A phenylalanine follows a proline in one loop of this target, a greasy ring in a chain rich in charged residues. The target is the DNA topoisomerase type IA zinc finger domain-containing protein of Litoribacter ruber, or possibly one domain of it, and the binder is a nanobody. Every structure and outcome here was computed, and none was measured at the bench.

The target sequence: MKEIEVKDKQQYLRKNHPFGRKLGLEERKKCIHCDLVFLAGDYKVFKDRNGDEYICCPNAPECEGTVIDWVDVEG

The starting nanobody: QVQLVESGGGLVQAGGSLTLSCVASGRTLSDYVMGWFRQAPGKEREFVAAIVWSRGTTNYADSVKGRFTISRDDAKNTVYLQMNSLKPEETAVYYCAAVDTKYFRRVNGYEIYWGQGTQVTVSS

Computed backbone of the complex, before any changes:
Amino acid sequence: MKEIEVKDKQQYLRKNHPFGRKLGLEERKKCIHCDLVFLAGDYKVFKDRNGDEYICCPNAPECEGTVIDWVDVEG
Amino acid sequence: QVQLVESGGGLVQAGGSLTLSCVASGRTLSDYVMGWFRQAPGKEREFVAAIVWSRGTTNYADSVKGRFTISRDDAKNTVYLQMNSLKPEETAVYYCAAVDTKYFRRVNGYEIYWGQGTQVTVSS
């Protein structure tokens, strides 16, 4: 997989969230794989050899977490 | 090849509660994310809640957090949505959805299986 740049991260996240969620880039999330607390806007996008794209944890590629693994931060 | 059947919709007064059920058949759900969506007349379908079947991890739309609870029953291949403190603006057709976890992780090319929907009407 290869990291790619996204021109408008807010539009990309809203358009391409698997469940159609409209997350704001300033929302705090936690990855359940690596426990990183991050702003949603810090996500990375990776593309595999088949052309499929993945919205990934900021600790990618070391962390395999994707947007499905983001939970709310309880405070 | 997942078939989804919702039930439990109906008429309820504002502030009331309702439990929706979605029975899945055709495959085991261990590889799926199950969810609930709703669509009011003239509006876009919107996300309500989801559960990653294998992990039990849940996600909710901000508008329902603290009032709605998604849960599962492995033995019955059933996902539930407990809706408390219902508001009139939550009147909608509620749809059960299933997404293969492989496809859910992908931005493109994924397939969502939908139920037929169950009507929820919240009177003021």

Numbering runs sequentially along each chain, with no antibody scheme. Each design was compared with the best one so far, the working design. At first that was the starting nanobody, which the model could not place reliably on the target.

The first swap was N59H in the binder's CDR2, where the asparagine had no dependable contacts. Predicted affinity was neither raised nor lowered. Trading an amide for an imidazole ring left the placement uncertain.

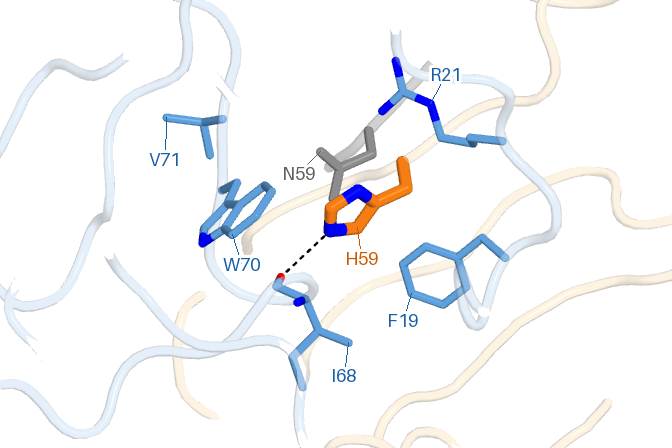
N59H near target F19, R21 and W70, with the old side chain gray, the new one orange and target residues blue. Each close-up shows one of several predicted models, with close polar atoms joined by dashes; a bond that most other predictions lack is treated as absent in the text.

F104Y added a hydroxyl to a CDR3 ring with no known partner. The swap was binding-neutral in the model, and the nanobody remained unsettled.

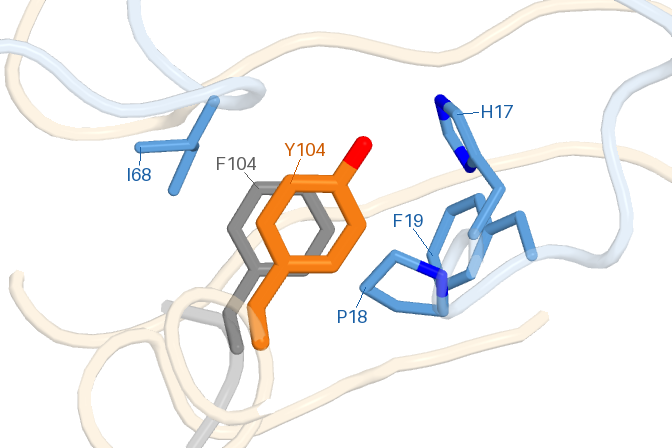
F104Y near target P18, F19 and I68.

N108A and Y110Q together trimmed an amide and replaced a ring in CDR3, neither with established contacts. The pair left computed affinity where it was, and no clear interface emerged.

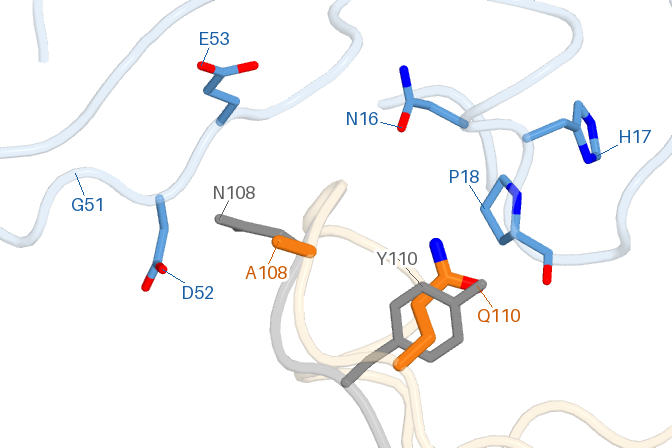
N108A and Y110Q near target N16, P18 and E53.

R105L exchanged a CDR3 arginine, its partners unknown, for a hydrophobic leucine. Predicted binding held steady. Without a trustworthy pose, this said little about the value of the charge.

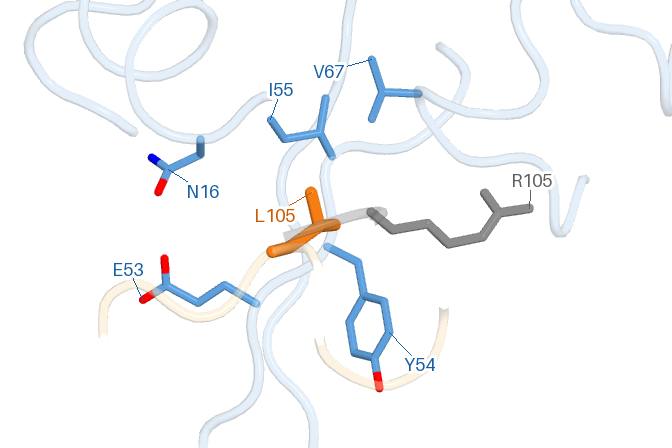
R105L near target Y54, I55 and V67, with the old binder overlaid on the new pose.

Y110Q was then tried alone, the tyrosine still having no assignable contacts. It brought no shift in predicted binding and no firmer placement.

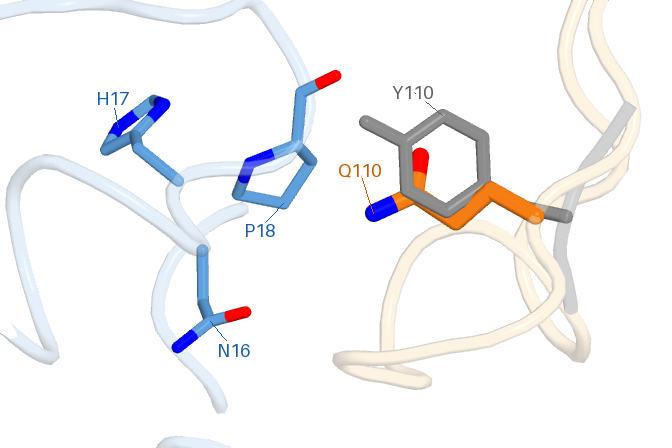
Y110Q near target N16, H17 and P18.

R55K kept the positive charge at a CDR2 position with no defined partner. The computed verdict was neutral, and the lysine's surroundings were just as uncertain.

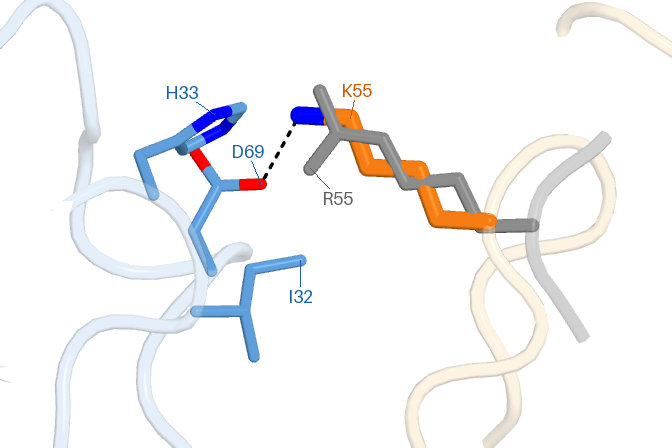
R55K near target I32, H33 and D69.

V99W put a large indole at the base of CDR3, replacing a valine with no reliable contacts. Expected affinity stayed about the same. The extra bulk did not anchor the nanobody.

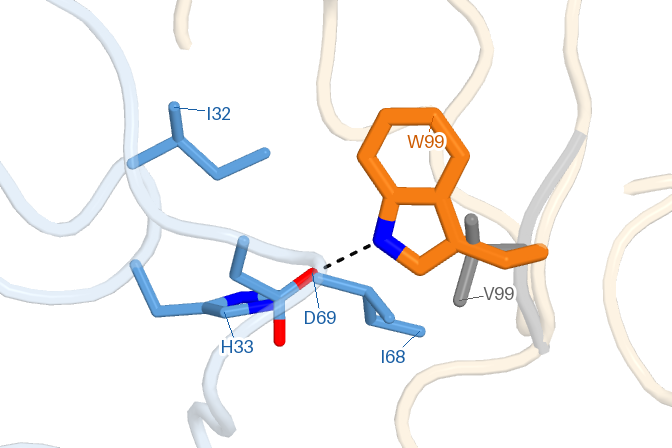
V99W near target I32, H33 and I68, with the old binder overlaid on the new pose.

R55N replaced the unplaced CDR2 arginine with a short, neutral amide. This made no real difference to predicted binding or to the doubtful pose, so the starting sequence remained the working design.

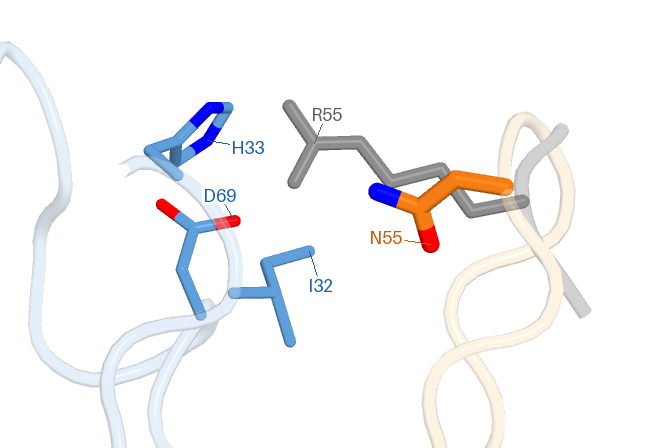
R55N near target I32, H33 and D69.

T57P in CDR2 and T101Y in CDR3 replaced two threonines, neither with dependable contacts. The pair boosted predicted affinity and was carried forward. A defined pose appeared, with binder P57 resting on target I32. Binder Y101 hydrogen-bonded to target H33 and D69 and lay against I68 and D69. Proline may have stiffened its loop while tyrosine supplied reach and surface, but neither swap can be credited alone.

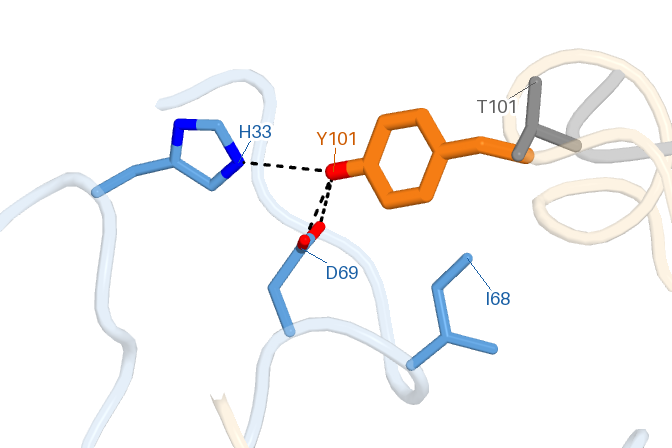
T101Y near target H33, I68 and D69.

I112F changed a CDR3 isoleucine that made no lasting contact with the target. Modelled binding improved, and the swap was kept. The phenylalanine made no lasting contact either, and binder R55 lost a hydrogen bond to target H33, so the contacts do not explain the gain.

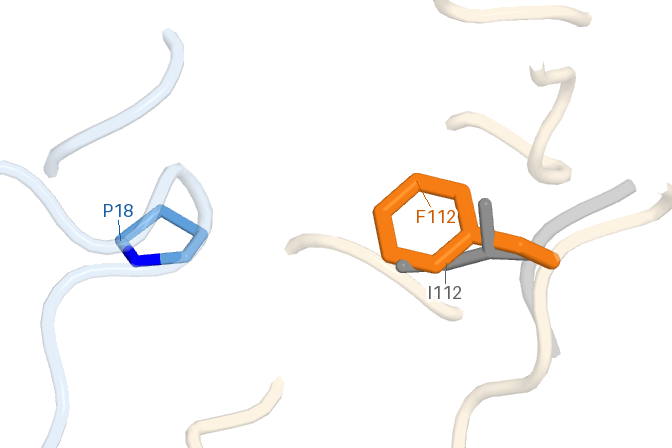
I112F near target P18.

R55F replaced an arginine that by then leaned on target I32. It brought no shift in predicted binding and was not kept. The ring touched both I32 and H33, suggesting that either side chain could cover this spot about equally well.

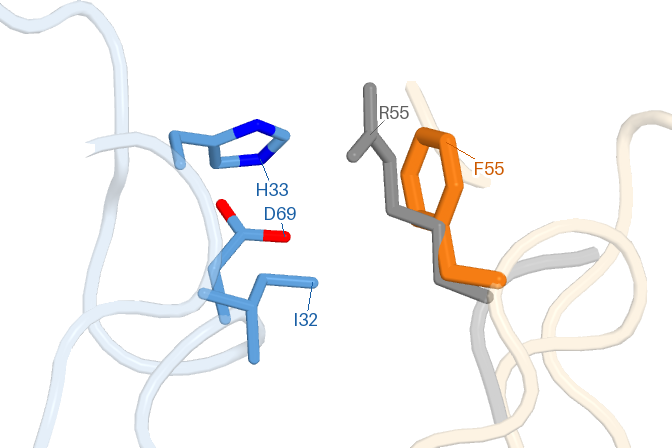
R55F near target I32, H33 and D69.

V52I lengthened a CDR2 valine that only grazed target I68. The computed verdict was stabilizing, and the swap joined the working design. Isoleucine brushed target I32, I68 and D69. Its extra carbon may have filled a little space between the two target isoleucines, though the contacts were light.

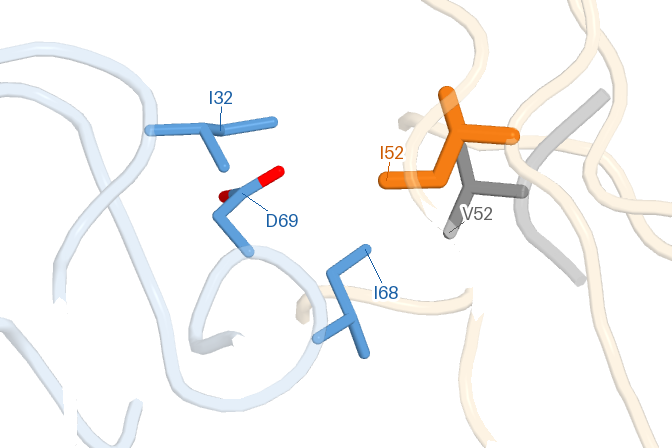
V52I near target I32, I68 and D69.

R105L returned in this new background, where the arginine lay against target Y54, T66 and I68 and hydrogen-bonded to the backbone of E64. Predicted affinity fell sharply, and the swap was dropped. Leucine made no lasting contact. Binder Y101 lost its hydrogen bonds, while binder V33 and F37 met target F19 and P57 met V71, suggesting a shifted pose. Arginine's long, hydrogen-bonding side chain probably helped hold CDR3 in place, a role the earlier unsettled design could not reveal.

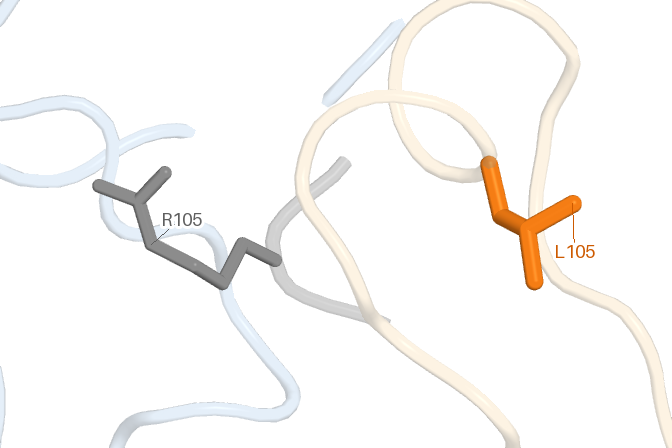
R105L, with the old binder overlaid on the new pose.

Y101Q replaced the tyrosine that covered target I68 and D69 and hydrogen-bonded to H33 and D69. It badly hindered predicted binding and was discarded. Glutamine only skimmed I68. Binder I52 moved onto I68, R105 traded the E64 backbone for bonds to target T66 and D69, and binder V107 left target Y54. A flexible amide apparently could not stand in for a flat ring.

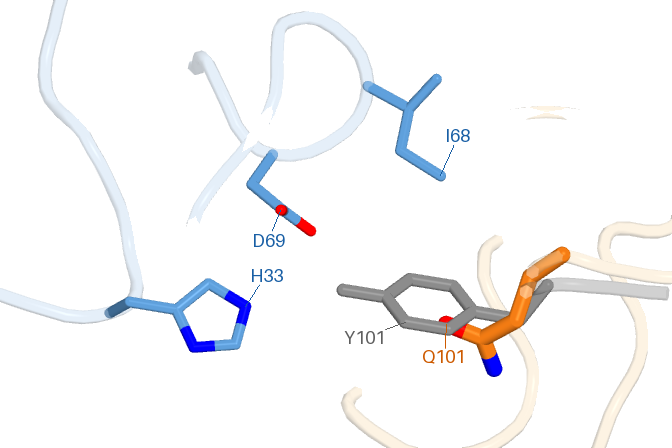
Y101Q near target H33, I68 and D69.

F104D put a small acid in place of a CDR3 ring that sat against target P18, F19 and I68. The swap raised predicted affinity and was kept. Aspartate had no lasting target contact, but the interface rearranged: binder V33 reached I68, F37 reached F19 and I52 settled on I32. Binder N59 left F19, and target R21 lost both a salt bridge with binder D62 and an unfavorable neighbor in binder K65. Removing the ring may have let other hydrophobic residues seat better, so the gain need not reflect the new charge.

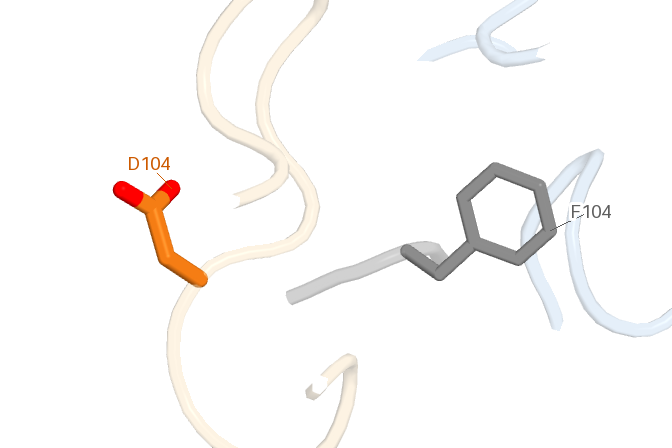
F104D, with the old binder overlaid on the new pose.

Y101H replaced a tyrosine that, in this rearranged interface, only rested on target I68. Computed binding improved, and the swap was kept. Histidine stayed on I68 and added a hydrogen bond to D69. Binder R105 gained a salt bridge with target E64 and V107 met Y54, while binder A50 lost touch with F19. The smaller ring seemed to retain the flat surface glutamine lacked while placing a donor within reach of the acid.

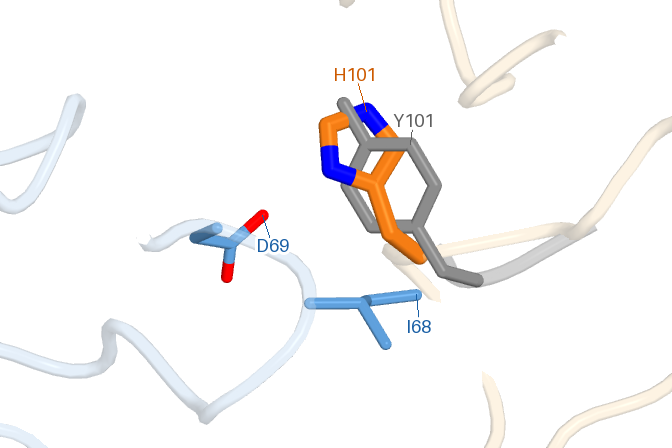
Y101H near target I68 and D69.

That design was the best overall. It carried V52I, T57P, T101H, F104D and I112F relative to the start, and it had far better predicted binding and a confidently modelled interface.

Its sequence: QVQLVESGGGLVQAGGSLTLSCVASGRTLSDYVMGWFRQAPGKEREFVAAIIWSRGPTNYADSVKGRFTISRDDAKNTVYLQMNSLKPEETAVYYCAAVDHKYDRRVNGYEFYWGQGTQVTVSS

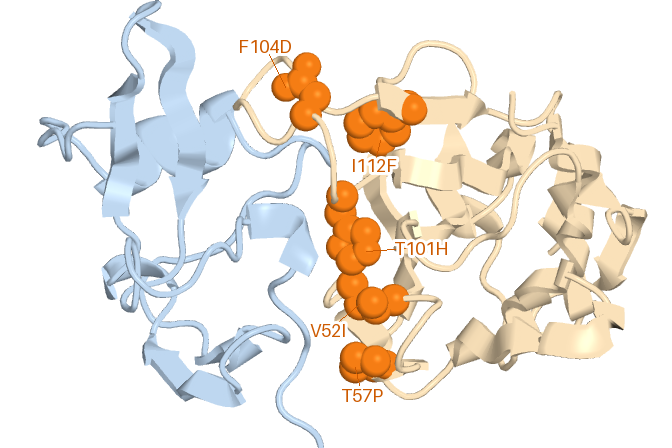
The whole final complex, with the target pale blue, the binder pale orange and the changed side chains as orange spheres.

For this target, the predictions favor hydrophobic cover ringed by polar bonds. Target I68, on a short helix, was covered by binder V33, V99, H101 and Y110. The loop pair P18 and F19 took aromatic rings, with binder F112 eventually touching both, Y110 on P18, and framework F37 and F47 on F19. Target I32 and V71 suited the compact, nonpolar I52 and P57.

Around that core, the predictions most clearly favor a ring that can donate a hydrogen bond to target D69 at binder position 101, and an arginine at 105 reaching target E64. Other contacts were modelled but never tested by a swap. Binder R106 paired with target D52 and K65 with D72, while V107 and T58 made backbone hydrogen bonds to target E53 and D72.

The predictions argue against leucine at 105 and glutamine at 101, and extra aromatic surface brought no benefit at 55. They also preferred a small acid to phenylalanine at 104, a reminder that a residue can touch the target's hydrophobic patch and still be worth replacing.